Designing a nanobody against an Aquitalea DUF4936 protein

The target is a DUF4936 domain-containing protein from Aquitalea, possibly a single domain of it.

Target sequence: MISDFALLQSLQTIEESQPMSCELYVYYKICPEQAPLLLPRLRQMQAGLSAHGVQASLLCRQDEAQQDGLHTWMEVYRQVSDARMFTRQLQQALCDCGLDQVLTARHAEWFVPVAGEERQSRRRE

Starting nanobody: QVQLVESGGGLVQAGGSLRLSCAASGATSGILAYTWFRQAPGKEREFVAAVLVSGGTTTYLPSVKGRFTISRDNAKNTVYLQMSSLKPEDTAVYYCGGVEDSPDNKYYYYEYWGQGTQVTVSS

The two are predicted to dock like this:
Amino acid sequence: MISDFALLQSLQTIEESQPMSCELYVYYKICPEQAPLLLPRLRQMQAGLSAHGVQASLLCRQDEAQQDGLHTWMEVYRQVSDARMFTRQLQQALCDCGLDQVLTARHAEWFVPVAGEERQSRRRE
Amino acid sequence: QVQLVESGGGLVQAGGSLRLSCAASGATSGILAYTWFRQAPGKEREFVAAVLVSGGTTTYLPSVKGRFTISRDNAKNTVYLQMSSLKPEDTAVYYCGGVEDSPDNKYYYYEYWGQGTQVTVSS
């Protein structure tokens, strides 16, 4: 059985663990012929951003329709604690990798965790 | 496997020129593009230039465009970076990279990197 002091500290920890992190999803169309020129730059850009505690990955939509011959790539950034600062860091990283004038139709959407039913019951206060 | 070995780095005065080489060996027939990156002390790696094997399309970091030229010698499997009008801010370790198509998945690429060659531009 947890003591009353340990229980109170646990409740304080739960109260302080606000969902401060968010996720950014950035997607765009890639010409497959251009992909080998872009991939090393995108990976280096994400490696630099990951050094700031952000978890980054690069995805490609599987089995995409072939009417336009383009592929959809998606950059995923998780555990972003400051969305405005990260947006500035991302823009600077695009410029440093020479991508800001090449990837012109980037679609960006921010997400936050949906409060789970179990977590809602523990978010007293 | 593919191995990439850079050479041609060194010390050069500002305004000078230098040519870097990247010799590719091994199973290189699958390489789709070659790239140059650089990393200065305390900074992140920075894209410099790239070239597609098919068609020879090139692209450059804006700050080096007009000063640096990437080229290939198809017969020697060697990629060059001709650098001119060098500035102290060009001081970095320069890395050669290669992008290979995955034989098993059209959405996957393999990337190869050399160990780098130091370029130092003095005032």

The site centers on a target helix carrying P36, L37, L39, P40, R41, R43 and Q44. It also takes in C97 on another helix, the strand residues C60, H71 and W73, and the loop around Q62. All structures and outcomes here are computed predictions, and none has been checked by experiment.

Numbering runs sequentially along each chain, without an antibody scheme. Every edit is to the nanobody. Each candidate is built from and compared with the working design, the best one so far.

What does Y109T do in CDR3?

Result: It is predicted to be very harmful. The tyrosine rests against target L39, whereas the threonine candidate cannot be placed reliably on the target. Threonine probably lacks the reach and surface to cover that leucine.

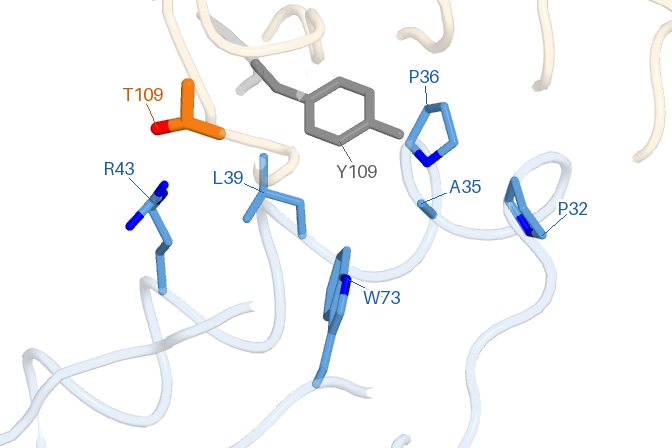
Y109T overlaid on the earlier pose near target P36, L39 and W73, with the old side chain gray, the new one orange and target residues blue. Dashes in these pictures mark polar contacts in a single prediction; only those that persist from model to model count as bonds in the text.

How does L32P/A33L/A50T fare across CDR1 and CDR2?

Result: Together these are predicted to be severely harmful. Beforehand, nanobody L32 and A33 both touch target P36, and A50 grazes target L37. No dependable pose remains. Crowding or a backbone constrained by proline could be responsible, but the edits cannot be separated.

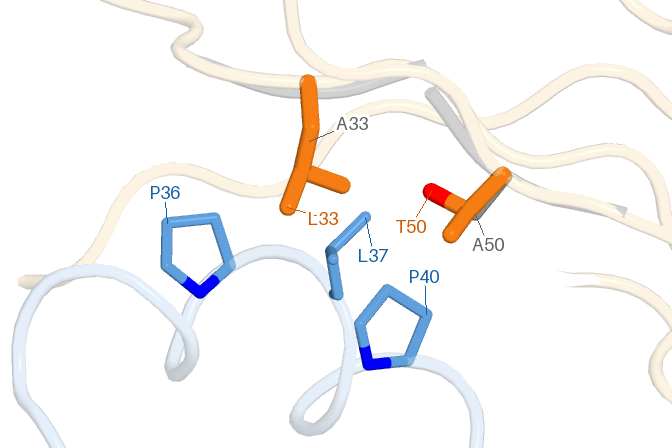
A33L and A50T overlaid on the earlier pose, beside target P36, L37 and P40.

What happens with T59Y in CDR2?

Result: The edit is predicted to be strongly harmful. Threonine sits against target L37, and with tyrosine the binding position becomes uncertain. The large ring may not fit beside the helix.

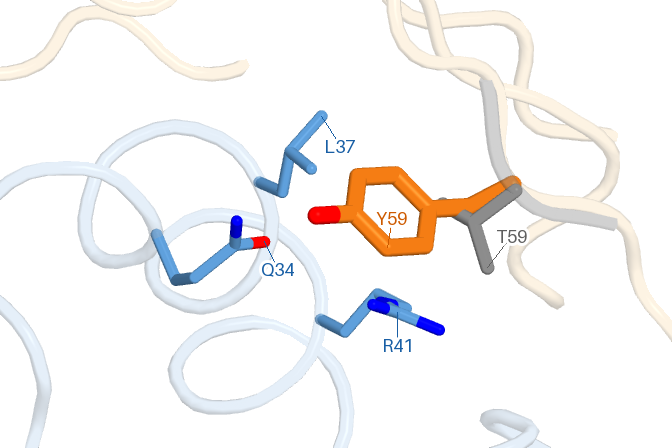
T59Y overlaid on the earlier pose, with target Q34, L37 and R41.

What comes of L52F/Y107V/Y109R?

Result: This combination is predicted to be very harmful. In CDR2, L52 covers target P36 and L37. In CDR3, Y107 meets target C60, Q62 and H71 and hydrogen-bonds to the backbone of D63, while Y109 lies on target L39. Replacing them all leaves no trustworthy pose, and no single edit can be blamed.

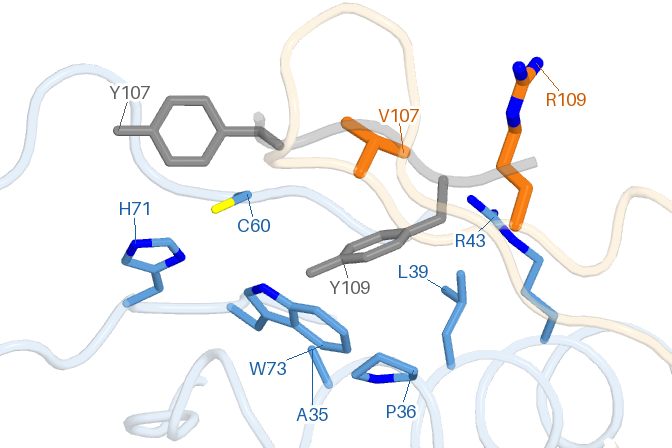
Y107V and Y109R overlaid on the earlier pose, near target L39, C60, H71 and W73.

What is the effect of Y107M/E111D in CDR3?

Result: The pair is predicted to be harmless, with no clear gain, and is not kept. Methionine retains the contacts with target C60 and H71 but gives up Q62 and the hydrogen bond to D63. Aspartate, though shorter than glutamate, preserves the salt bridge to target R43. Nonpolar contact at one position and negative charge at the other may be enough.

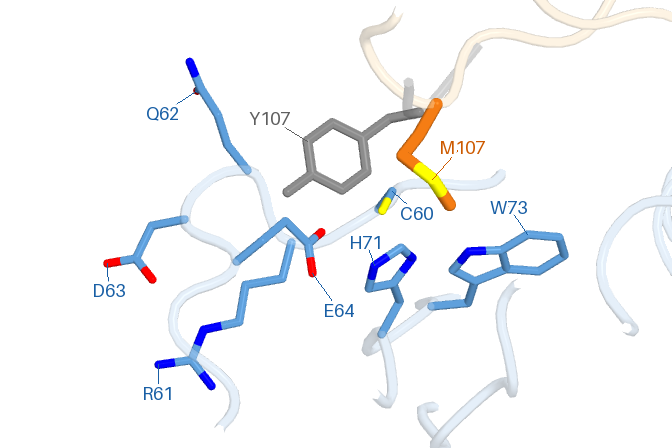
Y107M with target C60, Q62, D63 and H71.

How does L52Y affect the design?

Result: On its own, it is predicted to be highly harmful. Leucine fits against target P36 and L37, but the tyrosine version has no convincing pose. A compact, branched side chain seems to suit this nonpolar patch better than a rigid ring with a hydroxyl.

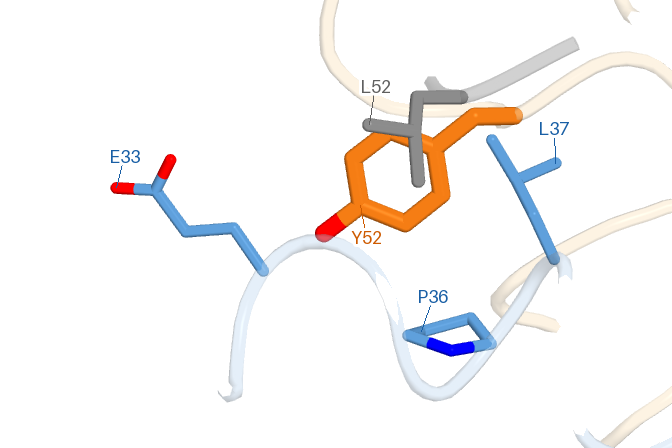
L52Y beside target E33, P36 and L37.

What about A33I in CDR1?

Result: This too is predicted to be very harmful. Alanine touches target P36, and isoleucine leaves the complex without a dependable arrangement. Space here is probably tight, which would also fit the earlier candidate containing A33L.

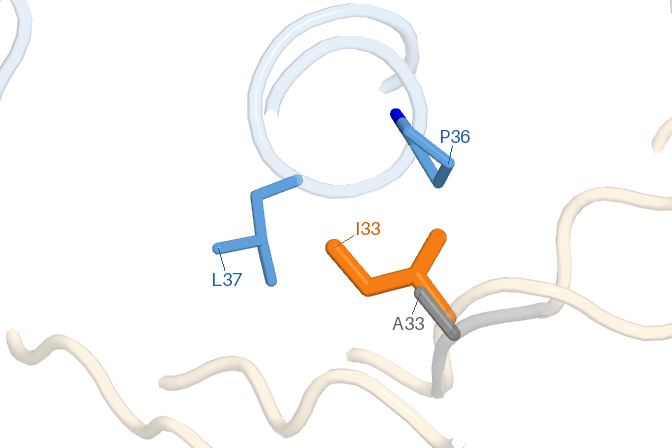
A33I overlaid on the earlier pose, with target P36 and L37.

What follows from Y108K in CDR3?

Result: The edit is predicted to be helpful, and this candidate becomes the working design. The tyrosine has no consistent target contact, whereas lysine reaches target C60 and forms a salt bridge with E64. Nanobody Y109 also gains target W73, while Y107 loses C60. A long, positive side chain plausibly suits this acidic target loop.

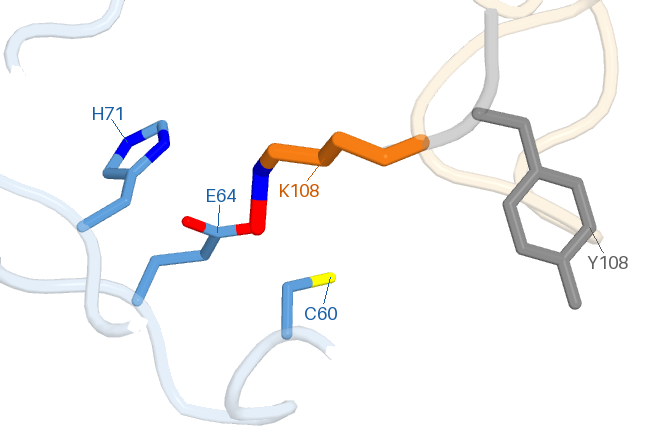
Y108K with target C60, E64 and H71.

How does L32Y/L52A/T59S compare?

Result: The set is predicted to be severely harmful. In the working design, L32 touches target P36, L52 spans target P36 and L37, and T59 only brushes target R41. The candidate finds no reliable pose. Alanine may leave a gap, or tyrosine may crowd the helix, but neither is tested alone.

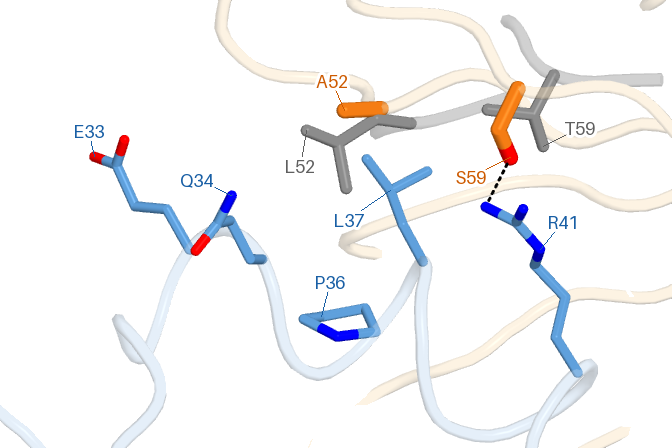
L52A and T59S near target P36, L37 and R41.

Where does L52F/K108R/Y109F lead?

Result: It is predicted to be very harmful. The original side chains link L52 to target P36 and L37, K108 to target C60 and E64, and Y109 to target A35, L39 and W73. After the edits, placement is uncertain. Both CDR3 changes are chemically conservative, so the earlier L52Y result casts suspicion on L52F without proving it responsible.

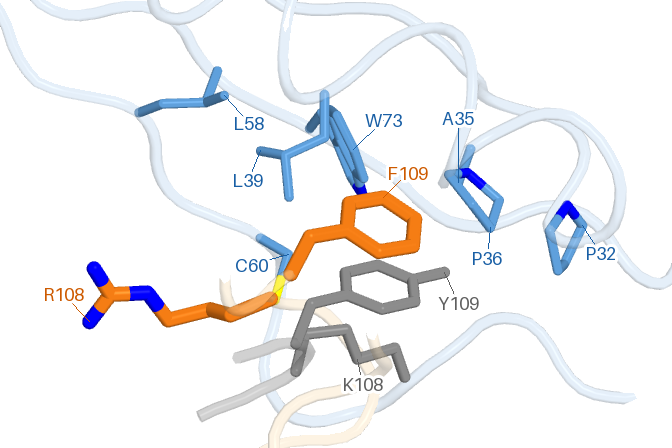
Y109F and K108R overlaid on the earlier pose, near target A35, L39, C60 and W73.

What does L52W/T59W do?

Result: These are predicted to be strongly harmful. The leucine covering target P36 and L37 and the threonine skimming target R41 both become the bulkiest residue, and no credible pose emerges. Crowding is a reasonable inference, since tyrosine alone fares badly at either position.

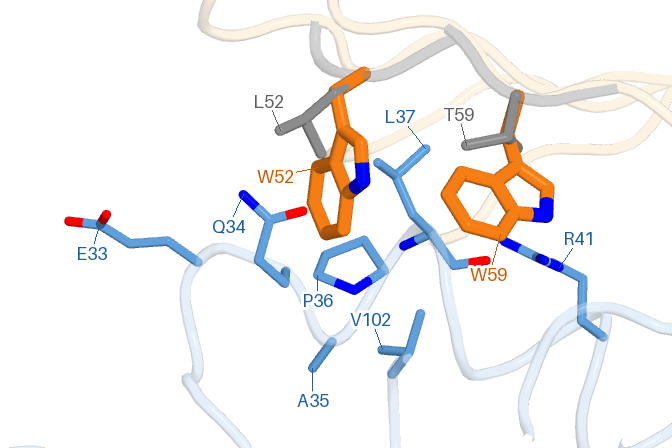
T59W and L52W overlaid on the earlier pose, with target P36, L37 and R41.

How does A33P/Y109R turn out?

Result: The pair is predicted to be highly harmful. A33 normally meets target P36, and Y109 nestles among target A35, L39 and W73, but this candidate cannot be positioned reliably. Proline could distort CDR1, and arginine would bring charge to a nonpolar patch. Either might account for the loss.

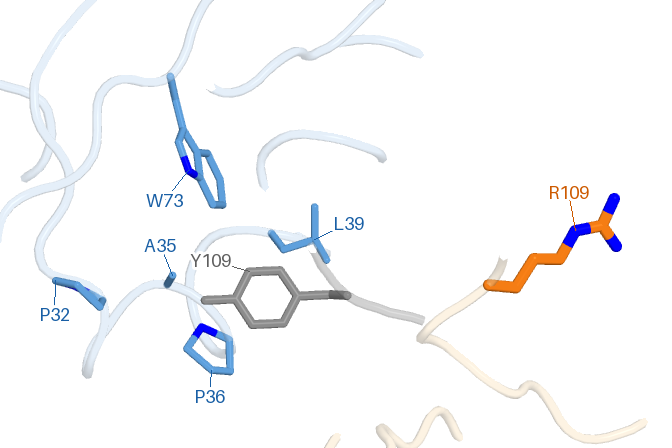
Y109R overlaid on the earlier pose, near target A35, L39 and W73.

What is the effect of S102D in CDR3?

Result: It is predicted to be harmless but of no clear benefit, so the working design stands. Neither serine nor aspartate holds a contact with the target. Elsewhere, framework P62 gains target C97 and G98, and Y107 takes over target C60 from K108, with little net effect.

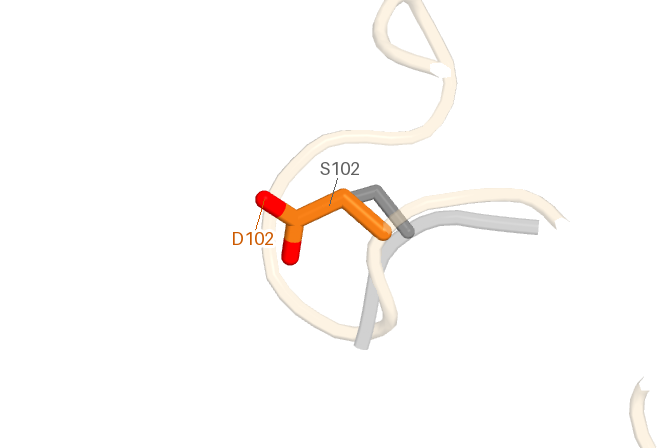
S102D, with no target residue close enough to be drawn.

What happens with L32G/D101N in CDR1 and CDR3?

Result: The two together are predicted to be helpful, giving a new working design. Glycine only grazes target P36, where leucine made firm contact. Asparagine brushes the same proline, whereas aspartate had no consistent partner. Nanobody F37 gains target R41 and Y107 gains target C60 and Q62, while L52 loses target P36, T57 loses target L37 and K108 loses target C60. Less bulk or less negative charge may let the loops resettle, but the contacts do not show which matters.

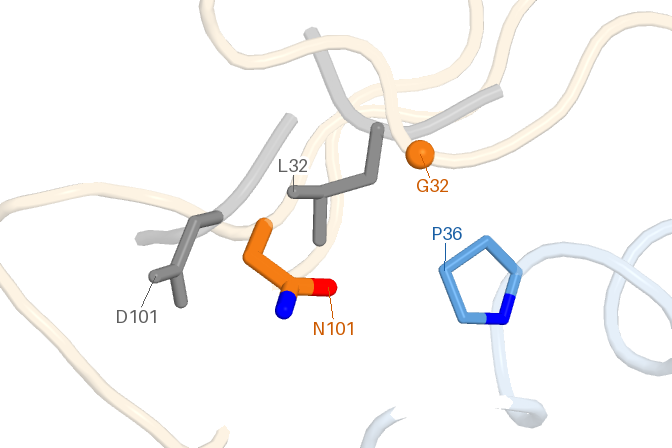
L32G and D101N beside target P36.

How does I31L fare in CDR1?

Result: This swap is predicted to be harmless, with essentially no change, and is set aside. Neither isomer keeps a contact with the target. Nanobody E111 picks up target P40 without an evident payoff.

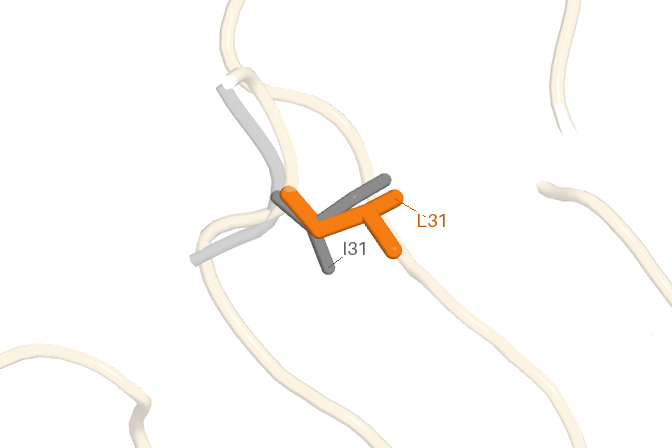
I31L, with no target residue near enough to be drawn.

What comes of I31L/N101R/S102D?

Result: The combination is predicted to be helpful and becomes the working design. Nanobody positions 31 and 102 still lack consistent target contacts. Arginine lightly touches target P32 and H71, in place of asparagine's faint contact with P36, and nanobody Y109 gains target P36. I31L and S102D each made little difference earlier, which points toward N101R, but it is never isolated and such light contacts do not fully explain the gain.

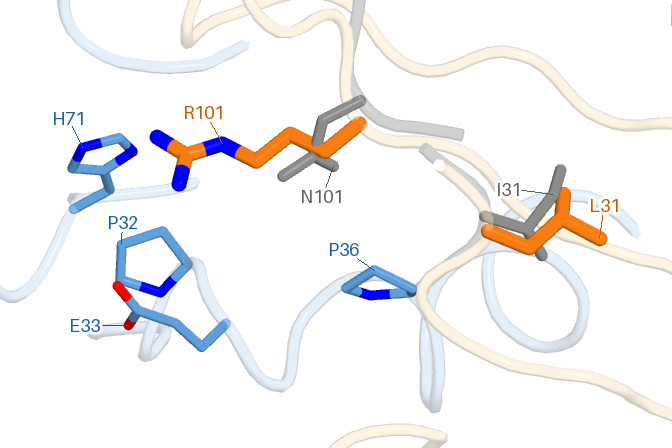
N101R and I31L, with target P32, E33, P36 and H71.

This last candidate is the best overall. It carries I31L/L32G/D101R/S102D/Y108K relative to the start and is predicted to be far better, with a confidently modelled interface.

Final nanobody: QVQLVESGGGLVQAGGSLRLSCAASGATSGLGAYTWFRQAPGKEREFVAAVLVSGGTTTYLPSVKGRFTISRDNAKNTVYLQMSSLKPEDTAVYYCGGVERDPDNKYKYYEYWGQGTQVTVSS

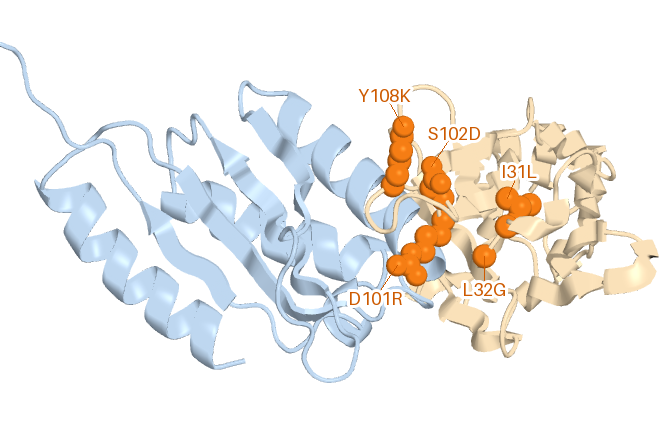
The whole final complex, with the target pale blue, the nanobody pale orange and side chains that differ from the start as orange spheres.

What does this target want from a binder?

The predictions favor closely fitted, mostly nonpolar cover for its helix. That means small A33 against target P36, leucine at 52 against target L37, and modest T59, which ends up touching target L37 and hydrogen-bonding to R41. They also favor tyrosine at 109, among target A35, P36, L39 and W73. Nanobody T35, F37, V99 and W113 surround target P40, F47 meets target R41 and C97, and R45 hydrogen-bonds to target Q44, though none of these is varied.

Around that core, an acidic residue at nanobody 111 pairs with target R43, and tyrosine or methionine at 107 covers target C60. Lysine is favored over tyrosine at 108, although its salt bridge to target E64 is not among the final model's main contacts. Glycine at 32 and arginine at 101 are supported only in combination with other edits.

The predictions argue against enlarging nanobody positions 33 or 59, putting an aromatic ring at 52, or shrinking 109. Every gain leaves those residues intact and comes from editing the loop positions around them.